Side-chain substitutions in an antibody Fv modelled against a bacterial PilZ domain-containing protein

The starting design was an antibody Fv set against a strand-and-loop surface of a bacterial PilZ domain-containing protein. All structures and binding effects described here were computed, not measured.

Target sequence: MAYTGPERRRYPRIDGRFVVSYRLLDDENNVDVTQTKNLSIGGLLFTTNRPFEVGSNIALEIRLPYDRSPIMLICKVVDSREITKNLIYDTRVKFIATDKRHIKTLSQTVDFYLKKGDTK

Starting design: VH: EVQLVESGGGLVQPGGSLRLSCAASGFRLILYRIHWVRQAPGQGLEWVAYIQSIDGETSYADSVKGRFTISADTSKNTAYLQMNSLRAEDTAVYYCARFSQGSRRGGNGAYLDYWGQGTLVTVSS VL: DIQMTQSPSSLSASVGDRVTITCRASQSIGDRLAWYQQKPGKAPKLLIYSASTLQSGVPSRFSGSRSGTDFTLTISSLQPEDFATYYCQQFSFSSGRMTFGQGTKVEIK

Binder residues carry the prefix H: (heavy chain) or L: (light chain), and target residues carry none; numbering is sequential along each chain. In CDR-H1, H:Leu31 and H:Tyr32 lay against Leu25 and Asp26, while H:Arg33 hydrogen-bonded to the Gly55 backbone. In CDR-H2, H:Gln52 bonded to Asn57, H:Ile54 rested on Ile74 and Ala97, and H:Asp55 and H:Glu57 formed salt bridges with Lys76. CDR-H3 reached Asp26 through H:Ser100 and H:Gln101, and Glu53 and Ser56 through H:Asn108. The light chain also met Glu53, through L:Arg32 and L:Phe93. Each candidate was built on, and compared with, the best design so far, termed the template.

1. Swapping in H:p.Glu57Tyr, H:p.Gln101Gly and H:p.Gly107Phe gave a far weaker predicted binder, and the template was kept. The candidate could not be placed reliably, so its contacts were unknown. It had given up a carboxylate paired with Lys76 and a side chain lying against Leu24 and Asp26, and had added bulk where glycine skirted Arg50 and Pro51. Any of these could have been responsible.

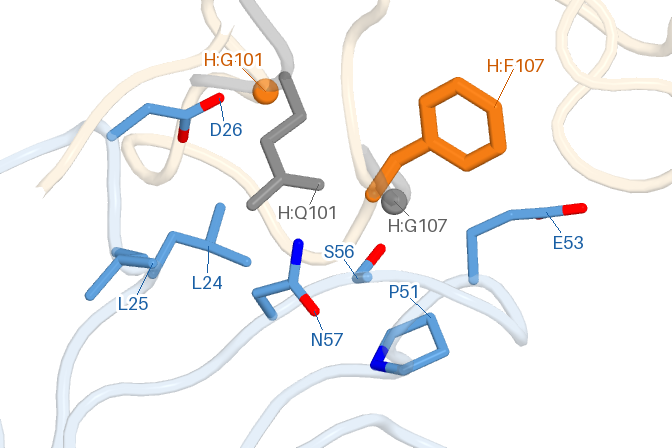
H:p.Gln101Gly and H:p.Gly107Phe near Leu24, Asp26, Pro51 and Asn57, with old side chains in gray, new ones in orange and target residues in blue. These views use one predicted model apiece and draw its polar contacts as dashes; the description keeps to bonds found in a majority of the models.

2. When H:p.Leu31Tyr, H:p.Gly56Ser, H:p.Ser103Ala and L:p.Gly96Arg were introduced, predicted binding improved, and all were carried forward. H:Tyr31 covered Leu25 as leucine had, perhaps with a broader face. H:Ser56, like the glycine before it, made no lasting contact, and position H:103 remained peripheral, near Asp27. L:Arg96, in CDR-L3, brought a positive charge close to Lys76, which would ordinarily be unfavorable. The contacts therefore offered no clear explanation for the gain.

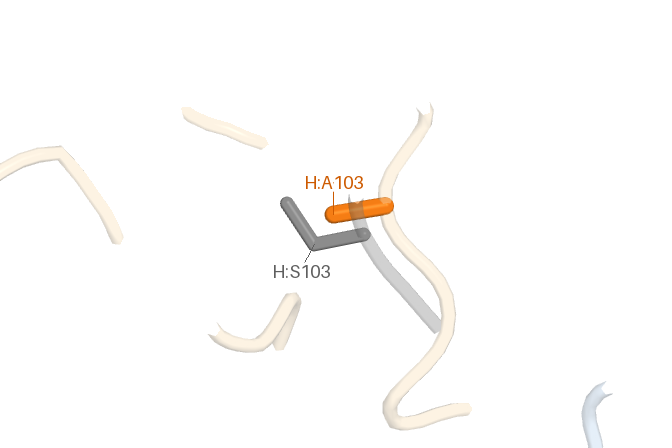
H:p.Ser103Ala, with no target residue near enough to be drawn.

3. According to the structural model, H:p.Phe99Tyr, H:p.Ser100Gln, H:p.Gly107Ser and H:p.Asn108Tyr, all in CDR-H3, greatly decreased binding, and none was retained. H:Tyr99 still only grazed Asp26, H:Gln100 pressed more closely against it, and H:Ser107 stood clear of the target. Whereas H:Asn108 had hydrogen-bonded to the Glu53 backbone and Ser56, tyrosine merely brushed Arg50, Pro51 and Phe52. The H:Arg33 bond to Gly55 also disappeared. An aromatic ring was plausibly a poor replacement for the compact amide, although this change was not isolated.

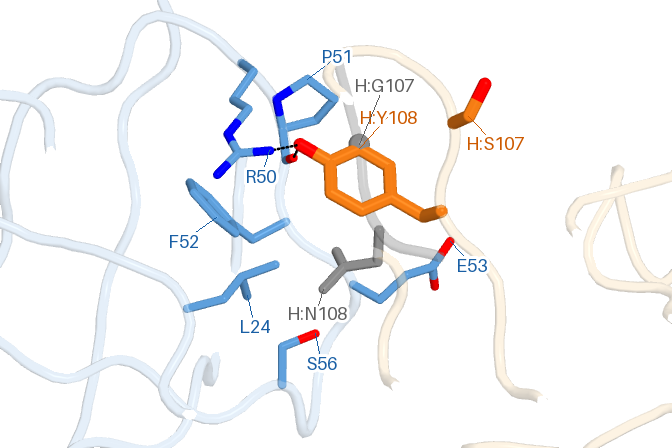
H:p.Asn108Tyr and H:p.Gly107Ser beside the Arg50 to Glu53 loop, Leu24 and Ser56.

4. If H:p.Tyr31Trp, H:p.Tyr32Glu, H:p.Asp55Tyr and H:p.Gly107Ala were made, binding would probably be severely compromised; the template stood. No dependable pose emerged. On the earlier geometry, H:Glu32 would have brought a negative charge to Asp26, and H:Tyr55 would have removed a salt bridge to Lys76 from a residue that also touched Ile96. Both were plausible liabilities, but inseparable from the added bulk at H:31 and H:107.

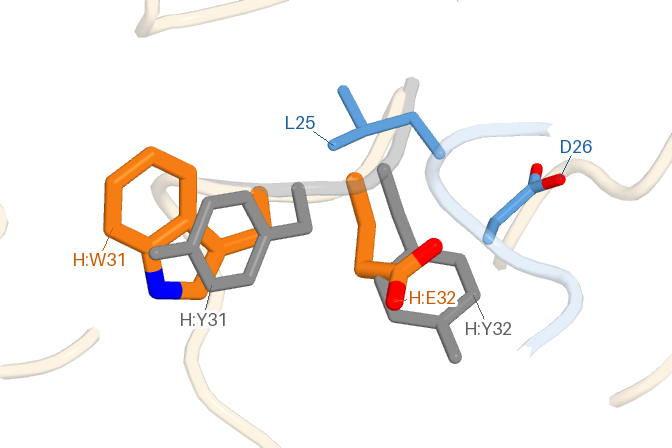
H:p.Tyr31Trp and H:p.Tyr32Glu beside Leu25 and Asp26, with the candidate laid onto the earlier design's pose.

5. Swapping in H:p.Tyr32His alone produced a stronger predicted binder, which became the template. Histidine lay against Asp26 just as tyrosine had, so no new contact accounted for the gain. A smaller ring that can donate hydrogen bonds and take up a proton may simply have been a better neighbor for a carboxylate.

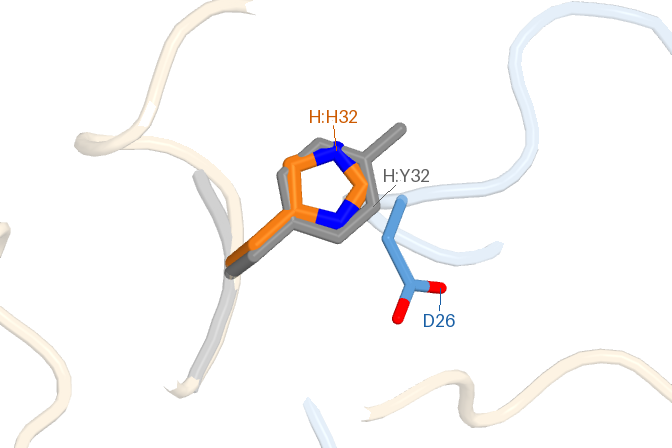
H:p.Tyr32His beside Asp26.

6. When H:p.Ser100Ala, H:p.Gly107His and H:p.Asn108Asp were introduced, modelled binding was greatly weakened, and the candidate was discarded. H:Ala100 stayed at the edge of Asp26, but neither H:His107 nor H:Asp108 held onto the target. H:Gln101 gained a bond to Ser56 while losing its Asn57 backbone bond and its packing against Asp26. Aspartate matches asparagine in size but has no side-chain hydrogen-bond donor and would repel Glu53, which may explain the lost contacts at H:108.

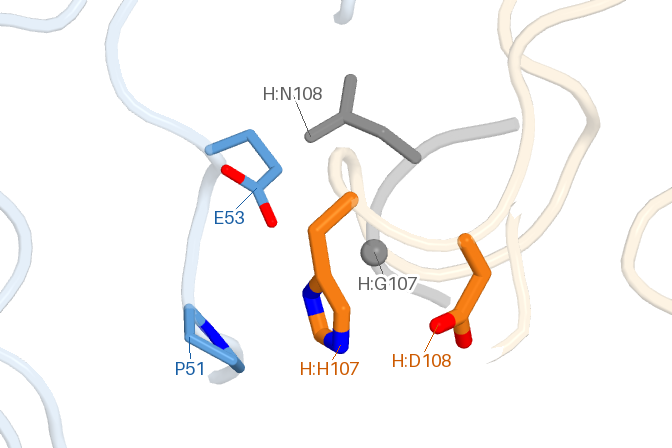
H:p.Asn108Asp and H:p.Gly107His near Pro51 and Glu53, with the old binder laid onto the new pose.

7. According to the model, H:p.Gln101Ser, H:p.Asp113Leu and L:p.Asp31Tyr increased binding, and they entered the template together. H:Ser101 preserved glutamine's backbone and side-chain hydrogen bonds to Asp26, while relinquishing Leu24 and Asn57. H:Asn108 lost its bond to Ser56, and H:Arg33 came close to Lys76. Positions H:113 and L:31 had no persistent target contact before or after. The contacts did not explain the improvement, although removing aspartates may have eased the approach to a surface bearing Asp26 and Glu53.

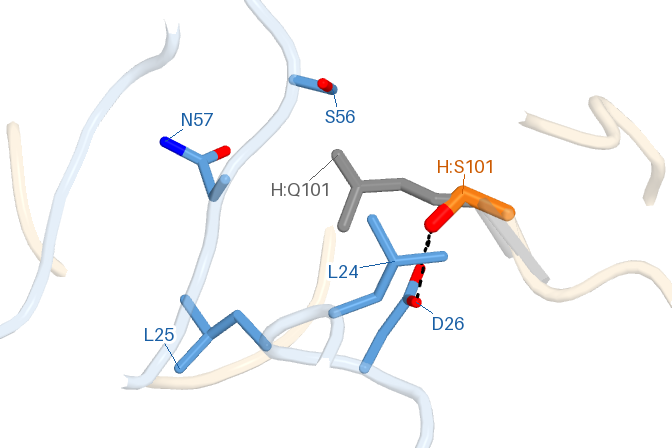
H:p.Gln101Ser with Leu24, Leu25, Asp26, Ser56 and Asn57.

8. If H:p.Arg33His were made, binding would probably be impaired, so arginine stayed. Histidine only brushed Asn57 and no longer bonded to the Gly55 backbone, and L:Phe93 lost contact with Ser56. H:Ile54 gained Leu25 and H:Asn108 regained Ser56, without making up the deficit. Arginine's reach to the backbone apparently outweighed the cost of its charge near Lys76.

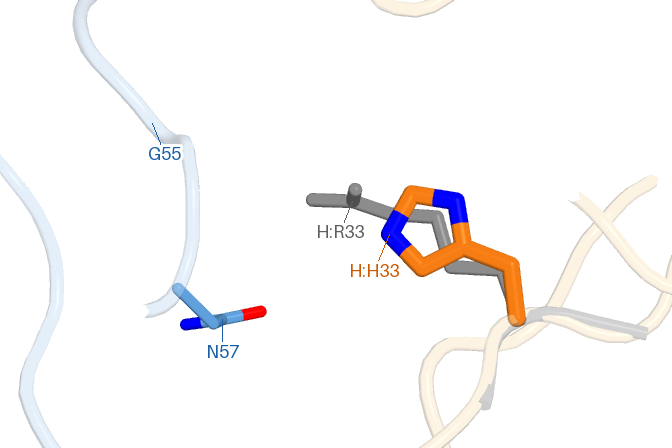
H:p.Arg33His near Gly55 and Asn57.

9. Swapping in H:p.Tyr31Ser, H:p.Ile54Val, H:p.Ser101Lys and H:p.Gly107Asn left a much weaker predicted binder, which was set aside. Its position on the target was too uncertain to interpret. Serine and valine offered less nonpolar surface to Leu25 and to Ile74 and Ala97, respectively, while lysine and asparagine enlarged CDR-H3 positions near Asp26 and Pro51. Lost packing or crowding could each have contributed.

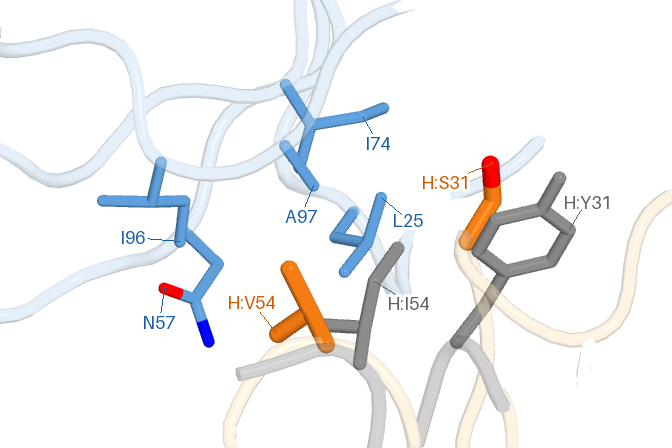
H:p.Ile54Val and H:p.Tyr31Ser with Leu25, Asn57, Ile74, Ile96 and Ala97.

10. When H:p.Ser100Asp, H:p.Gly102Val and H:p.Arg105Pro were introduced, predicted binding was essentially unchanged, and the template was retained. The pose nevertheless shifted. H:Asp100 and H:Val102 remained marginal, but H:Pro105 settled against Arg50, Pro51 and Asn86, where arginine had made no stable contact. H:Ala103 gained Leu24 and Phe52, H:Ile54 exchanged Ala97 for Leu25, and H:Asn108 lost its Glu53 backbone bond. New packing appeared to offset the losses.

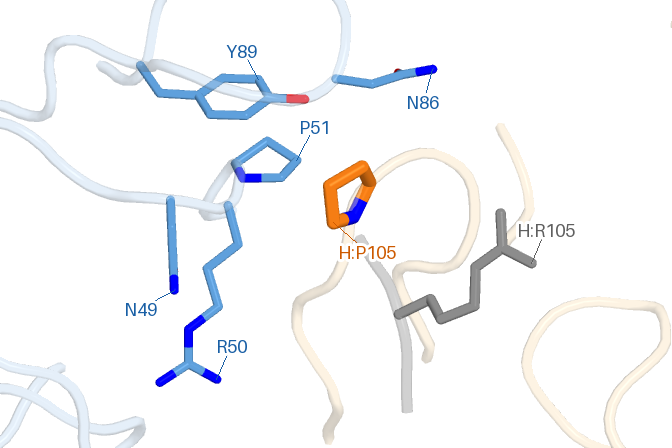
H:p.Arg105Pro with Asn49, Arg50, Pro51, Asn86 and Tyr89, the old binder being laid onto the new pose.

11. According to the model, H:p.Ser100Asp by itself left binding about the same, and it was not adopted. Serine had scarcely touched Asp26; aspartate placed a like charge nearby, while H:Ile54 gained contact with Leu25. Any repulsion was presumably mild at this peripheral position, or balanced by the extra packing.

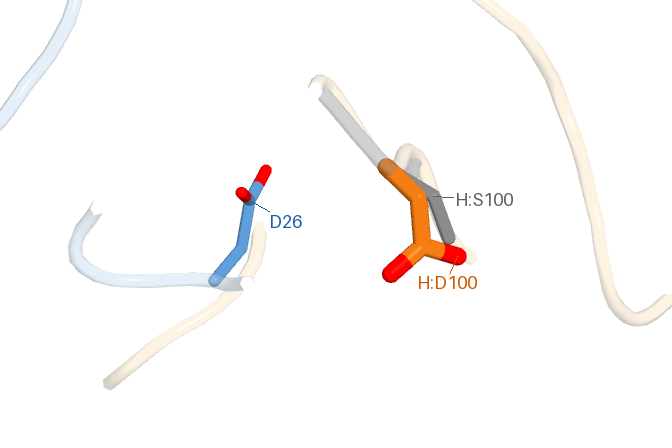
H:p.Ser100Asp beside Asp26.

12. If H:p.His32Tyr, H:p.Ser100Asp and H:p.Asn108Gln were made, binding would probably suffer greatly; the template was again kept. In a shifted pose, H:Tyr32 added a bond to the Asp27 backbone and H:Asp100 approached the like-charged Glu28. H:Gln108 touched Glu53 without bonding to its backbone, H:Arg33 lost Gly55, and H:Asp55 lost Ile96. Since H:Asp100 alone had been neutral, the likelier causes were the reversal of candidate 5 and the longer amide at H:108.

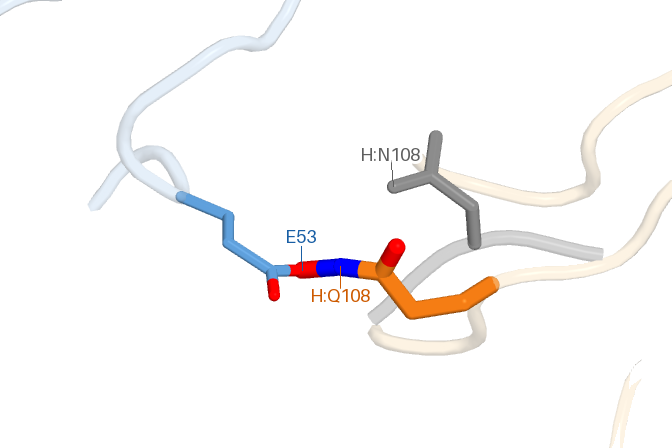
H:p.Asn108Gln beside Glu53, with the old binder laid onto the new pose.

13. Swapping in L:p.Phe93Ile alone yielded a far weaker predicted binder, and phenylalanine was kept. The CDR-L3 ring had lain against Glu53 and Ser56, whereas isoleucine met Glu53 and Gly55. Although H:Asn108 recovered Ser56, its bond to the Glu53 backbone vanished, as did that of H:Arg33 to Gly55. This suggested that the flat ring supported neighboring heavy-chain contacts in a way that a branched side chain could not.

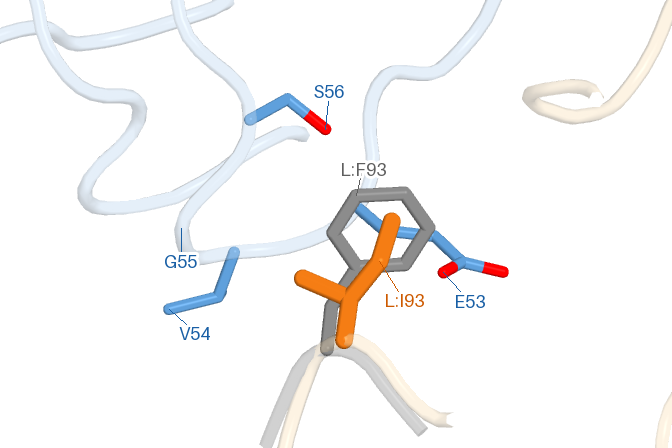
L:p.Phe93Ile against Glu53, Val54, Gly55 and Ser56.

14. When H:p.Ser100Lys, H:p.Gly106Gln, H:p.Asn108Ile and L:p.Arg32Asn were introduced, modelled binding fell sharply, and none was adopted. H:Lys100 and H:Arg98 formed salt bridges with Glu28, while position H:106 stayed out of contact. However, H:Ile108 left Glu53 for Leu24, and L:Asn32, in CDR-L1, lacked arginine's salt bridge to Glu53. H:His32 also lost Asp26, and H:Ser101 its backbone bond to that residue. The new charge pairs apparently could not replace the established anchors.

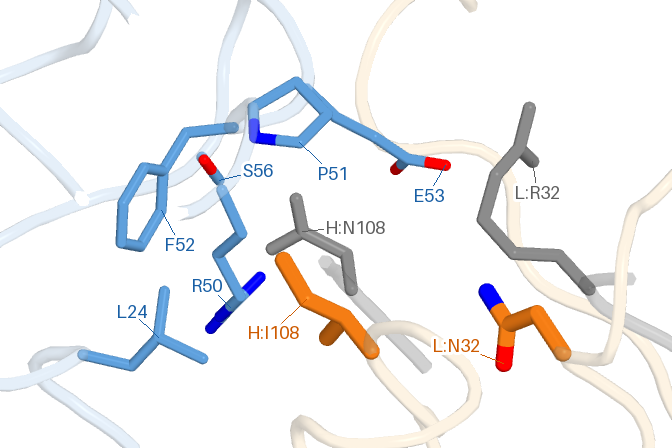
H:p.Asn108Ile and L:p.Arg32Asn with Leu24, the Arg50 to Glu53 loop and Ser56.

Candidate 7 was the best design overall, combining its own substitutions with those of candidates 2 and 5. Its interface was modelled with confidence, and its predicted binding far exceeded that of the starting design.

Final design: VH: EVQLVESGGGLVQPGGSLRLSCAASGFRLIYHRIHWVRQAPGQGLEWVAYIQSIDSETSYADSVKGRFTISADTSKNTAYLQMNSLRAEDTAVYYCARFSSGARRGGNGAYLLYWGQGTLVTVSS VL: DIQMTQSPSSLSASVGDRVTITCRASQSIGYRLAWYQQKPGKAPKLLIYSASTLQSGVPSRFSGSRSGTDFTLTISSLQPEDFATYYCQQFSFSSRRMTFGQGTKVEIK

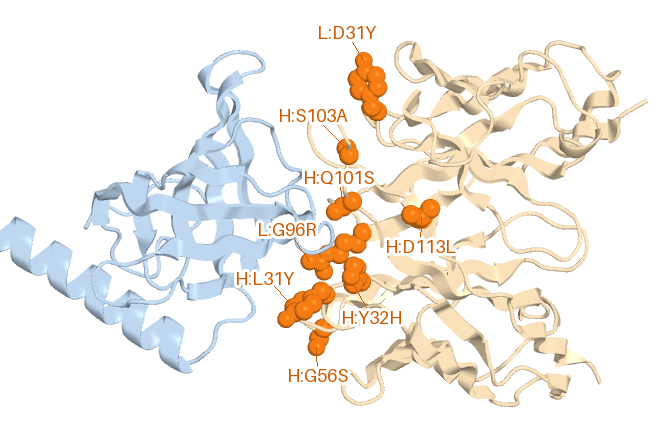
The whole final complex, with the target in pale blue, the binder in pale orange and side chains that differ from the start as orange spheres.

The predictions favored a binder that held the Glu53 to Ser56 segment with a long hydrogen-bond donor at H:33, a flat aromatic ring at L:93, a short neutral amide at H:108 and a positive charge at L:32. Single substitutions supported the first two; the others rested on combined changes. At Asp26, they favored histidine over tyrosine at H:32 and accepted a small hydroxyl side chain at H:101. The best design also kept nonpolar cover over Leu25 (H:Tyr31) and over Ile74 and Ala97 (H:Ile54), an amide for Asn57 (H:Gln52), and carboxylates for Lys76 (H:Asp55 and H:Glu57), although none was tested alone. Aspartate was tolerated at H:100. The predictions argued against shortening H:Arg33, exchanging L:Phe93 for a branched side chain, or trading the Glu53 and Asp26 contacts for charge pairs at Glu28. Replacing H:Asn108, H:Gly107 or either CDR-H2 carboxylate also appeared best avoided, since every such candidate fared far worse in the model, albeit always alongside other substitutions.